Interviewer: The target is the heat shock protein HslJ from Capnocytophaga.

Target sequence: MKKIKLLLWSTVVVTLSACSSSSPEALEGSWQLTHIDGKPAATGTVLQLNLKDKKVNGNDGCNTFMGMIEKATDKELILSDLATSLMLCENMEQPDLFHAEIQKVKAYHITQKQLVLLDAQGQELLTFEKSTQR

Starting minibinder: SLEELKEEIMERFGLSEEQFEELNEVFAEMIERQRRGGPLTAEEKAEYAARIAEIMGEDRPPLTPEEYQDMFQYFFNYYQFRQKQ

Co-folded model of the target and the binder:
Amino acid sequence: MKKIKLLLWSTVVVTLSACSSSSPEALEGSWQLTHIDGKPAATGTVLQLNLKDKKVNGNDGCNTFMGMIEKATDKELILSDLATSLMLCENMEQPDLFHAEIQKVKAYHITQKQLVLLDAQGQELLTFEKSTQR
Amino acid sequence: SLEELKEEIMERFGLSEEQFEELNEVFAEMIERQRRGGPLTAEEKAEYAARIAEIMGEDRPPLTPEEYQDMFQYFFNYYQFRQKQ
């Protein structure tokens, strides 16, 4: 008498739902530039985002710059009215490159300590670390 | 308010009404130019700086680099406040 034992394969499918929601409030604060186009950047470039007032400002290593946050969602960051002051420094290479890249920004990826600004195709433009206030 | 910000700028930099209006035109032009075409060239920066110095007049010490940046921030805020009106 052959009895076929029914093997109940109880596969417990643990679906790990990635928490993918980011809040634009996480953008708030001061950010130090660490990379441009995936390459290490010199220190001294700071981006400050103020979500309450919808303002962007900072220093590009040479000039103060100012602008507005036109749109900030969980995925999008649109900046407008970016303008620098009138200073010239000996080395304008990183300030010029920074401003060339920041004008392309359409999106972002953020963790607690790192902000990555992206173009419309998802290419990494600028990478920052959270700055501590002095 | 816009008038309070104008008064604050005039007091901070010691401007006449005429100097304020002329500087406001220069800074608005600078901001609009950068909106269209990105960062200013070295020649453009020198030209704008010369126009600002002319407006400030010979009877004052020249603005320091720090004072130029401070003035830029104030007039940028004034420009943006006007856009909201």

All structures and binding outcomes here are computed, not measured.

What does Gln34→Leu do, in the binder's second helix?

Designer: Gln34 rests against the target's Ala83 and hydrogen-bonds to Thr84, including its backbone. With leucine, predicted affinity falls sharply, and the binder has no reliable placement. Leucine cannot make those bonds, which probably anchor this helix. The starting design remains the reference, the best so far.

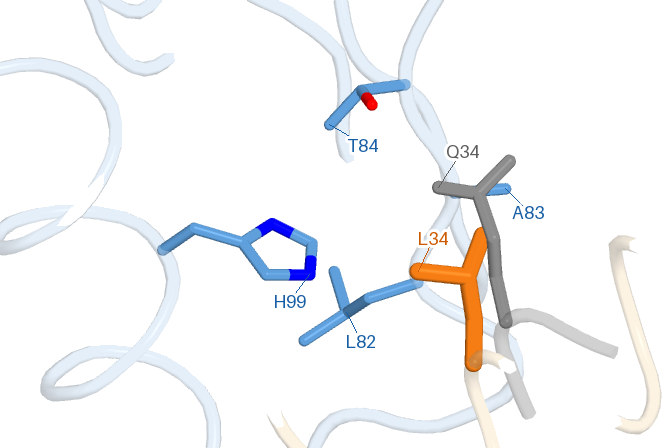
Gln34→Leu near target Ala83 and Thr84, with the old side chain gray, the new one orange and target residues blue. Throughout, dashed lines are the polar contacts of just the one model drawn; the text goes by what most predictions agree on, which may be fewer bonds.

Interviewer: And Gln80→Met, in the fourth helix?

Designer: Gln80 touches the target's Met68 and hydrogen-bonds to Asp81. Predicted affinity rises, making this variant the reference. Methionine gives up the bond but lies against both residues, so flexible nonpolar packing seems more useful here.

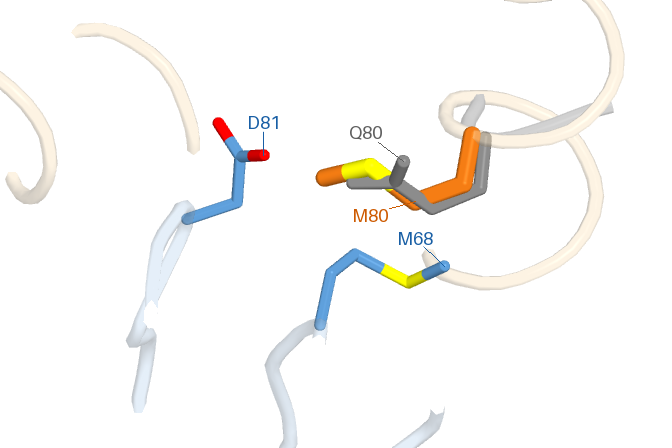
Gln80→Met beside target Met68 and Asp81.

Interviewer: What about Ala46→Arg, in the third helix?

Designer: Ala46 makes no consistent contact with the target. The change raises predicted affinity and is carried forward. Arginine reaches the target's Leu88, and its long hydrocarbon stem probably covers surface that alanine cannot.

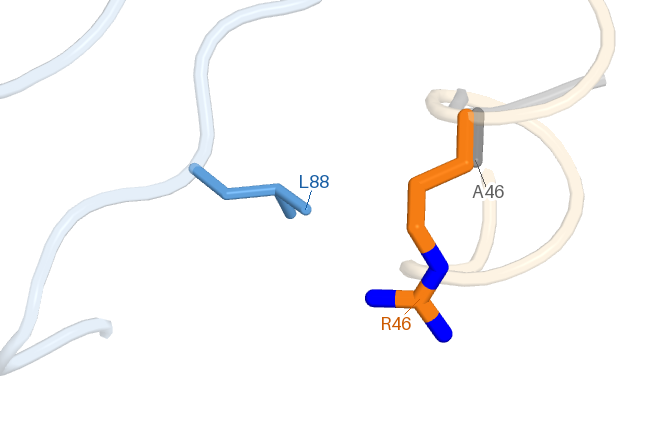
Ala46→Arg beside target Leu88.

Interviewer: How does Phe76→Tyr fare, in the fourth helix?

Designer: Phe76 sits on the target's Met66, Gly67 and Ala83. Predicted affinity rises, and tyrosine joins the reference. The ring still meets Met66 and Ala83, while the added hydroxyl can bond to the backbone of Asp81, the likely source of the gain.

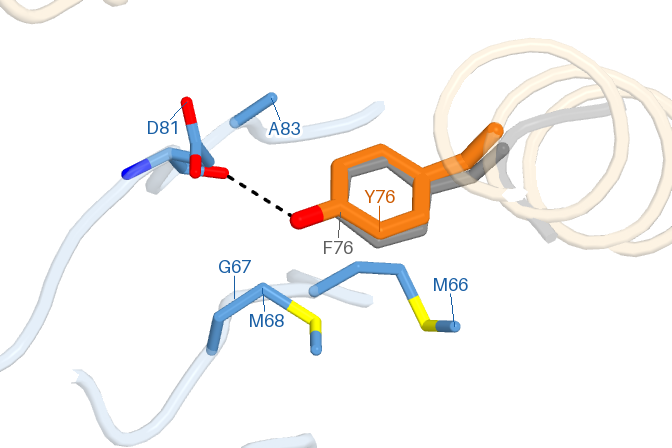
Phe76→Tyr among target Met66, Gly67, Asp81 and Ala83.

Interviewer: And Tyr76→Val at that same position?

Designer: Tyr76 supplies that packing and the bond to the target's Asp81 backbone. There is a large fall in predicted affinity, with no dependable binding arrangement, so tyrosine stays. Valine is probably too short to fill the space either aromatic ring occupies.

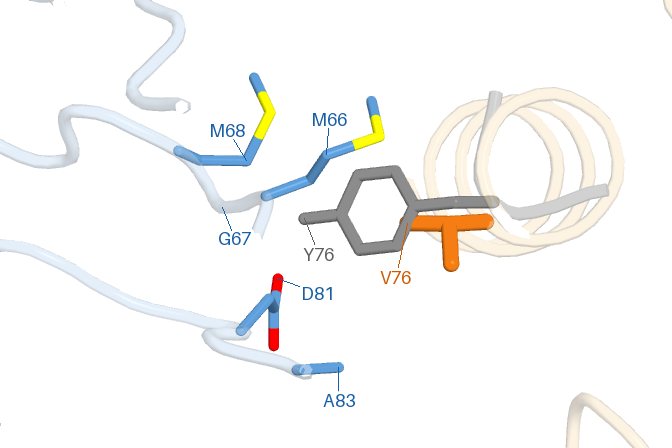
Tyr76→Val among target Met66, Gly67, Asp81 and Ala83.

Interviewer: What happens with the neighboring Asn77→Trp?

Designer: Asn77 only grazes the target's Lys55 and Met66. Predicted affinity holds steady, and the reference stands. Tryptophan settles against Met66. Elsewhere, binder Ile31 meets target Ala83, binder Gln73 meets Met66, and binder Gln69 bonds to Ser85. Why these additions bring no benefit is unclear.

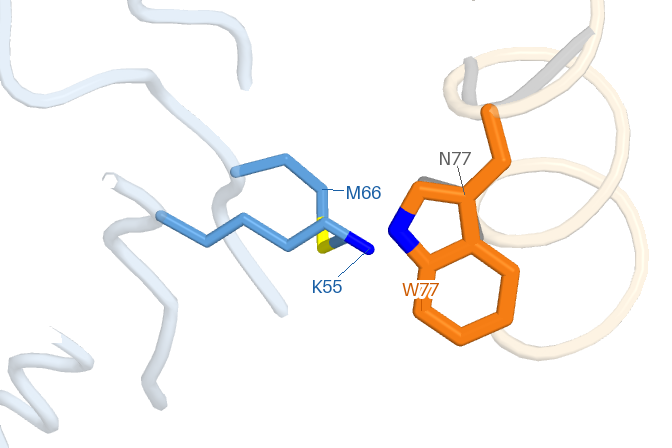
Asn77→Trp near target Lys55 and Met66.

Interviewer: And Asn77→Leu?

Designer: It replaces the same glancing contacts and also leaves predicted affinity about level, so asparagine stays. Leucine leans on the target's Met66, and the binder's Ile31 and Gln73 gain the same packing as before. Extra nonpolar bulk seems to offer little at this position.

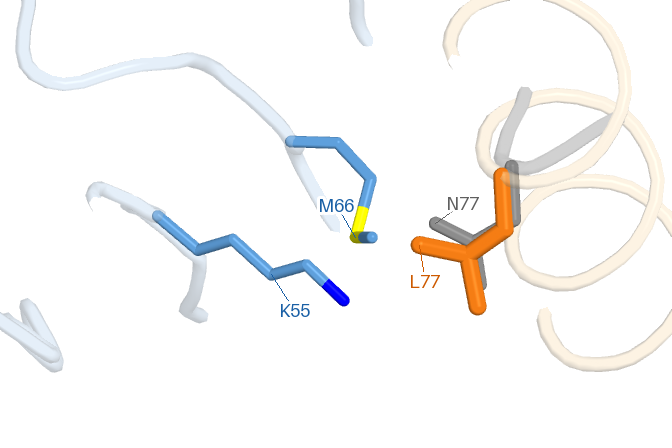
Asn77→Leu near target Lys55 and Met66.

Interviewer: What does Pro39→Gln do, in the loop after the second helix?

Designer: Pro39 lies against His99, on a target helix. Predicted affinity hardly moves, and the change is not kept. Glutamine also touches His99, suggesting that this contact does not require proline's rigid ring.

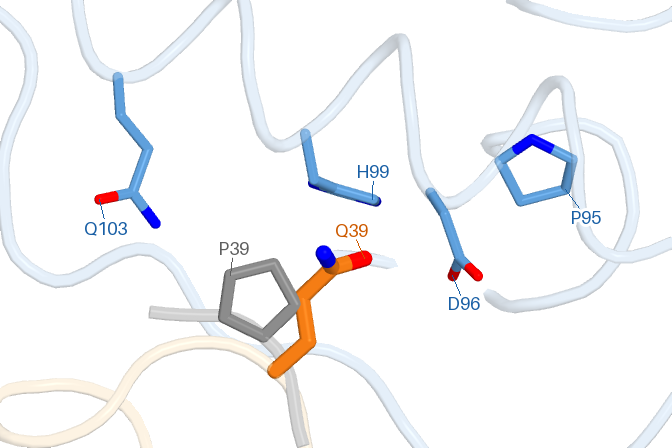
Pro39→Gln near target Pro95, Asp96, His99 and Gln103.

Interviewer: What about Phe72→Tyr, in the fourth helix?

Designer: Phe72 nestles among the target's Met66, Ala83, Thr84 and Ser85. Predicted affinity falls steeply, so phenylalanine stays. Tyrosine retains those contacts and bonds to the Thr84 backbone. However, binder Tyr68 loses target Met87, and binder Gln69 loses Asn63 and its bond to the Thr64 backbone. The hydroxyl may crowd a snug site or be costly to bury, though the contacts alone don't settle it.

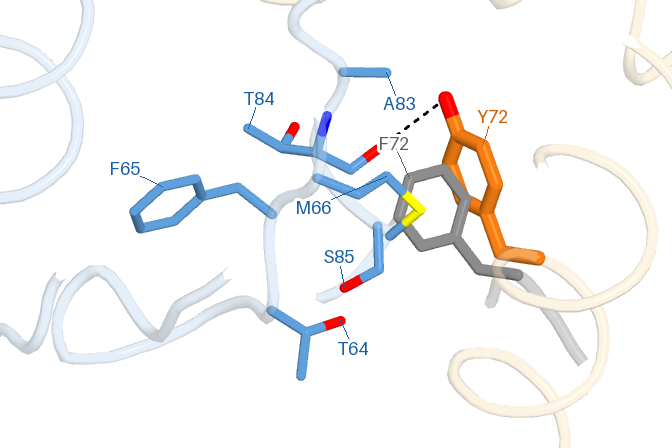
Phe72→Tyr among target Thr64, Phe65, Met66, Ala83, Thr84 and Ser85.

Interviewer: And Arg35→Glu, in the second helix?

Designer: Arg35 forms a salt bridge with the target's Asp81. Reversing the charge lowers predicted affinity, and arginine is retained. Glutamate still touches Asp81, but attraction presumably gives way to repulsion, and new packing between binder Gln73 and target Met66 does not compensate.

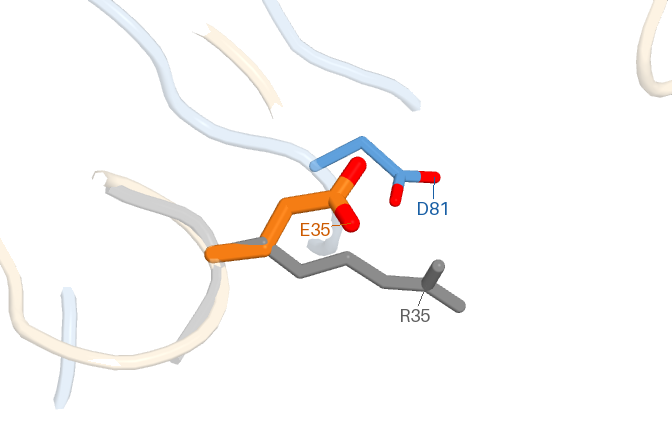
Arg35→Glu beside target Asp81.

Interviewer: How does Tyr68→Gln turn out, in the fourth helix?

Designer: Tyr68 rests on the target's Met87. Predicted affinity rises, giving a new reference. Glutamine only brushes Met87, and binder Gln69 loses its contact with target Asn63 and its bonds to Thr64. Meanwhile, binder Phe72 gains target Thr64 and Phe65, and binder Ile31 meets Ala83. Removing the bulky ring may let Phe72 seat more fully.

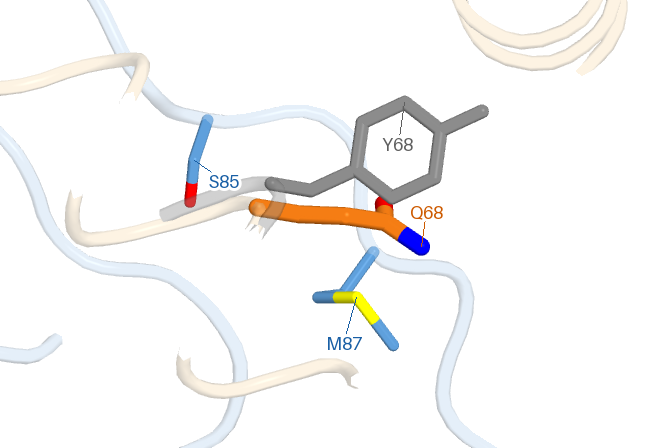
Tyr68→Gln near target Ser85 and Met87.

Interviewer: What about Gln69→Asn next door?

Designer: Gln69 now bonds to the backbone of the target's Cys62 and touches Thr64 and Met87. Predicted affinity is essentially unchanged, so glutamine remains. The shorter amide bonds instead to Ser85 and the Thr64 backbone, while binder Gln68 moves against target Met87. One polar arrangement apparently substitutes for another.

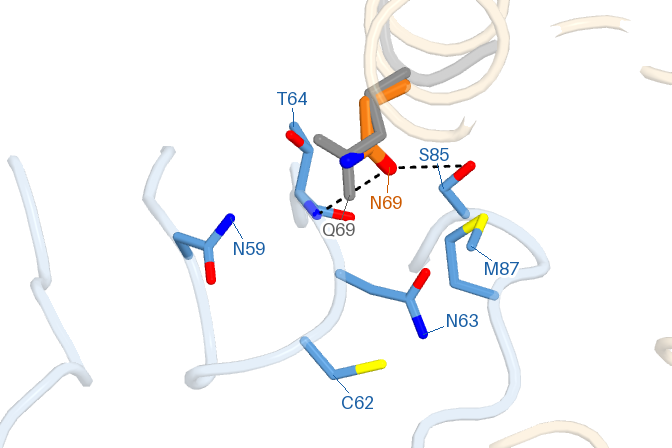
Gln69→Asn near target Cys62, Thr64, Ser85 and Met87.

Interviewer: And Ala49→Ser, in the third helix?

Designer: Ala49 skims the target's Leu86. No real shift in predicted affinity follows, and the reference holds. Serine's contact is similarly faint, and binder Ala42 loses target Leu88. The hydroxyl seems to have nothing to offer the nonpolar Leu86.

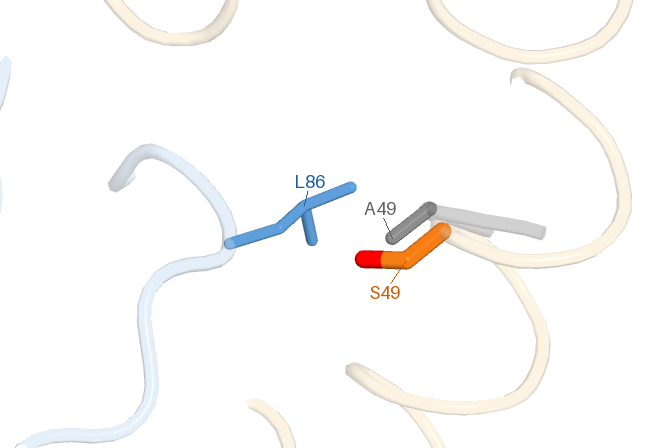
Ala49→Ser beside target Leu86.

Interviewer: What does Phe81→Leu do, near the end of the fourth helix?

Designer: The binder's Phe81 has no lasting target contact. Predicted affinity stays level, and the change is dropped. Leucine also stays clear of the target, which probably explains the tolerance. Binder Gln69 gains a bond to target Thr64, while binder Ile31 loses Ala83.

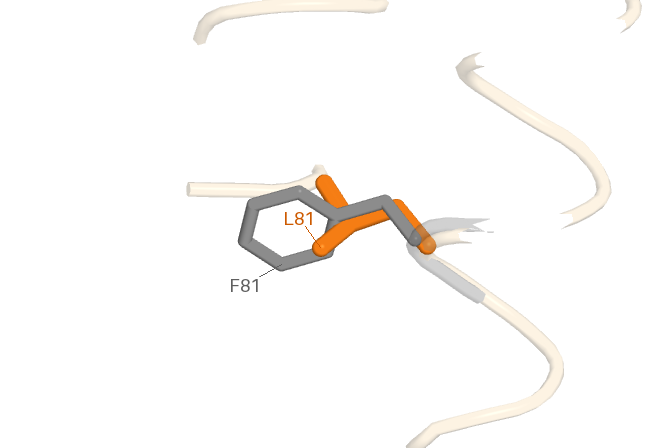
Phe81→Leu, with no target residue close enough to draw.

Interviewer: What happens with Arg35→Tyr?

Designer: Arg35 both touches the target's Asp81 and pairs with its charge. Predicted affinity falls, so arginine stays. Tyrosine preserves the packing, and binder Gln34 gains a bond to target Thr84, but the salt bridge is gone. Together with the glutamate variant, this suggests that the positive charge matters.

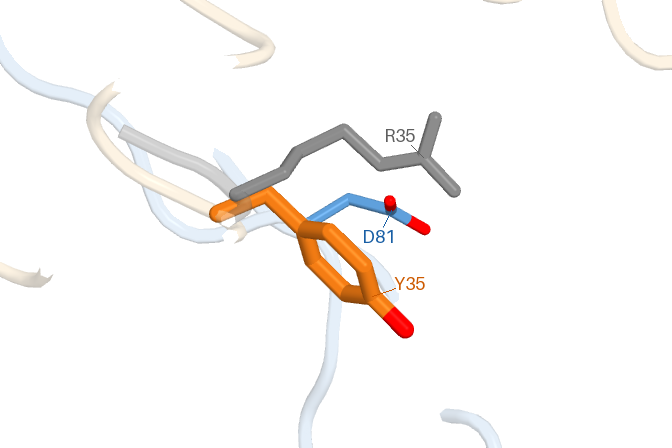
Arg35→Tyr beside target Asp81.

Interviewer: And Glu7→Gln, in the first helix?

Designer: Glu7 does not engage the target. Predicted affinity is about the same, and the reference is unchanged. Glutamine makes no regular contact either, so this charge appears too remote to matter.

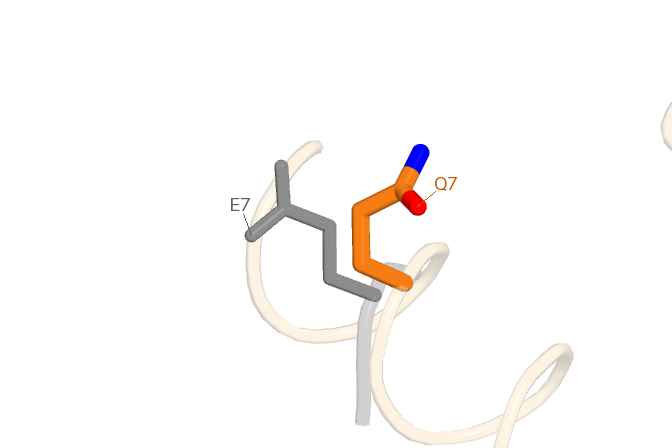
Glu7→Gln, with no target residue close enough to draw.

Interviewer: Which design is best overall?

Designer: The one carrying Gln80→Met + Ala46→Arg + Phe76→Tyr + Tyr68→Gln. Its predicted affinity is far above the starting design's, and its interface is modelled with confidence.

Final sequence: SLEELKEEIMERFGLSEEQFEELNEVFAEMIERQRRGGPLTAEEKREYAARIAEIMGEDRPPLTPEEQQDMFQYFYNYYMFRQKQ

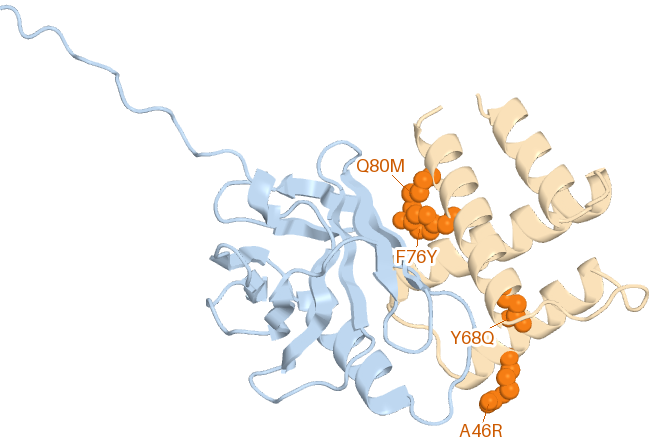
The final complex, with the target pale blue, the binder pale orange and side chains that differ from the start as orange spheres.

Interviewer: What does this target want from a binder?

Designer: The predictions favor aromatic rings on the binder's fourth helix, covering the target's strand around Met66 and its loop around Ala83. Position 72 prefers phenylalanine, while position 76 prefers tyrosine, whose hydroxyl reaches the target's Asp81 backbone. Along that helix, they favor methionine at 80, glutamine over tyrosine at 68, and either amide at 69.

On the second helix, they favor glutamine at 34 to bond with target Thr84, and arginine at 35 to pair with Asp81. The target's Leu86 and Leu88 are covered by binder Met30, Ala42, Lys45, Tyr48 and Arg46, the last showing the apparent value of a long side chain.

The predictions argue against a hydroxyl on the ring at 72, a small residue at 76, a nonpolar replacement at 34, and losing the positive charge at 35. The changes tried at binder positions 7, 39, 49, 77 and 81 make little predicted difference, even when they add contacts.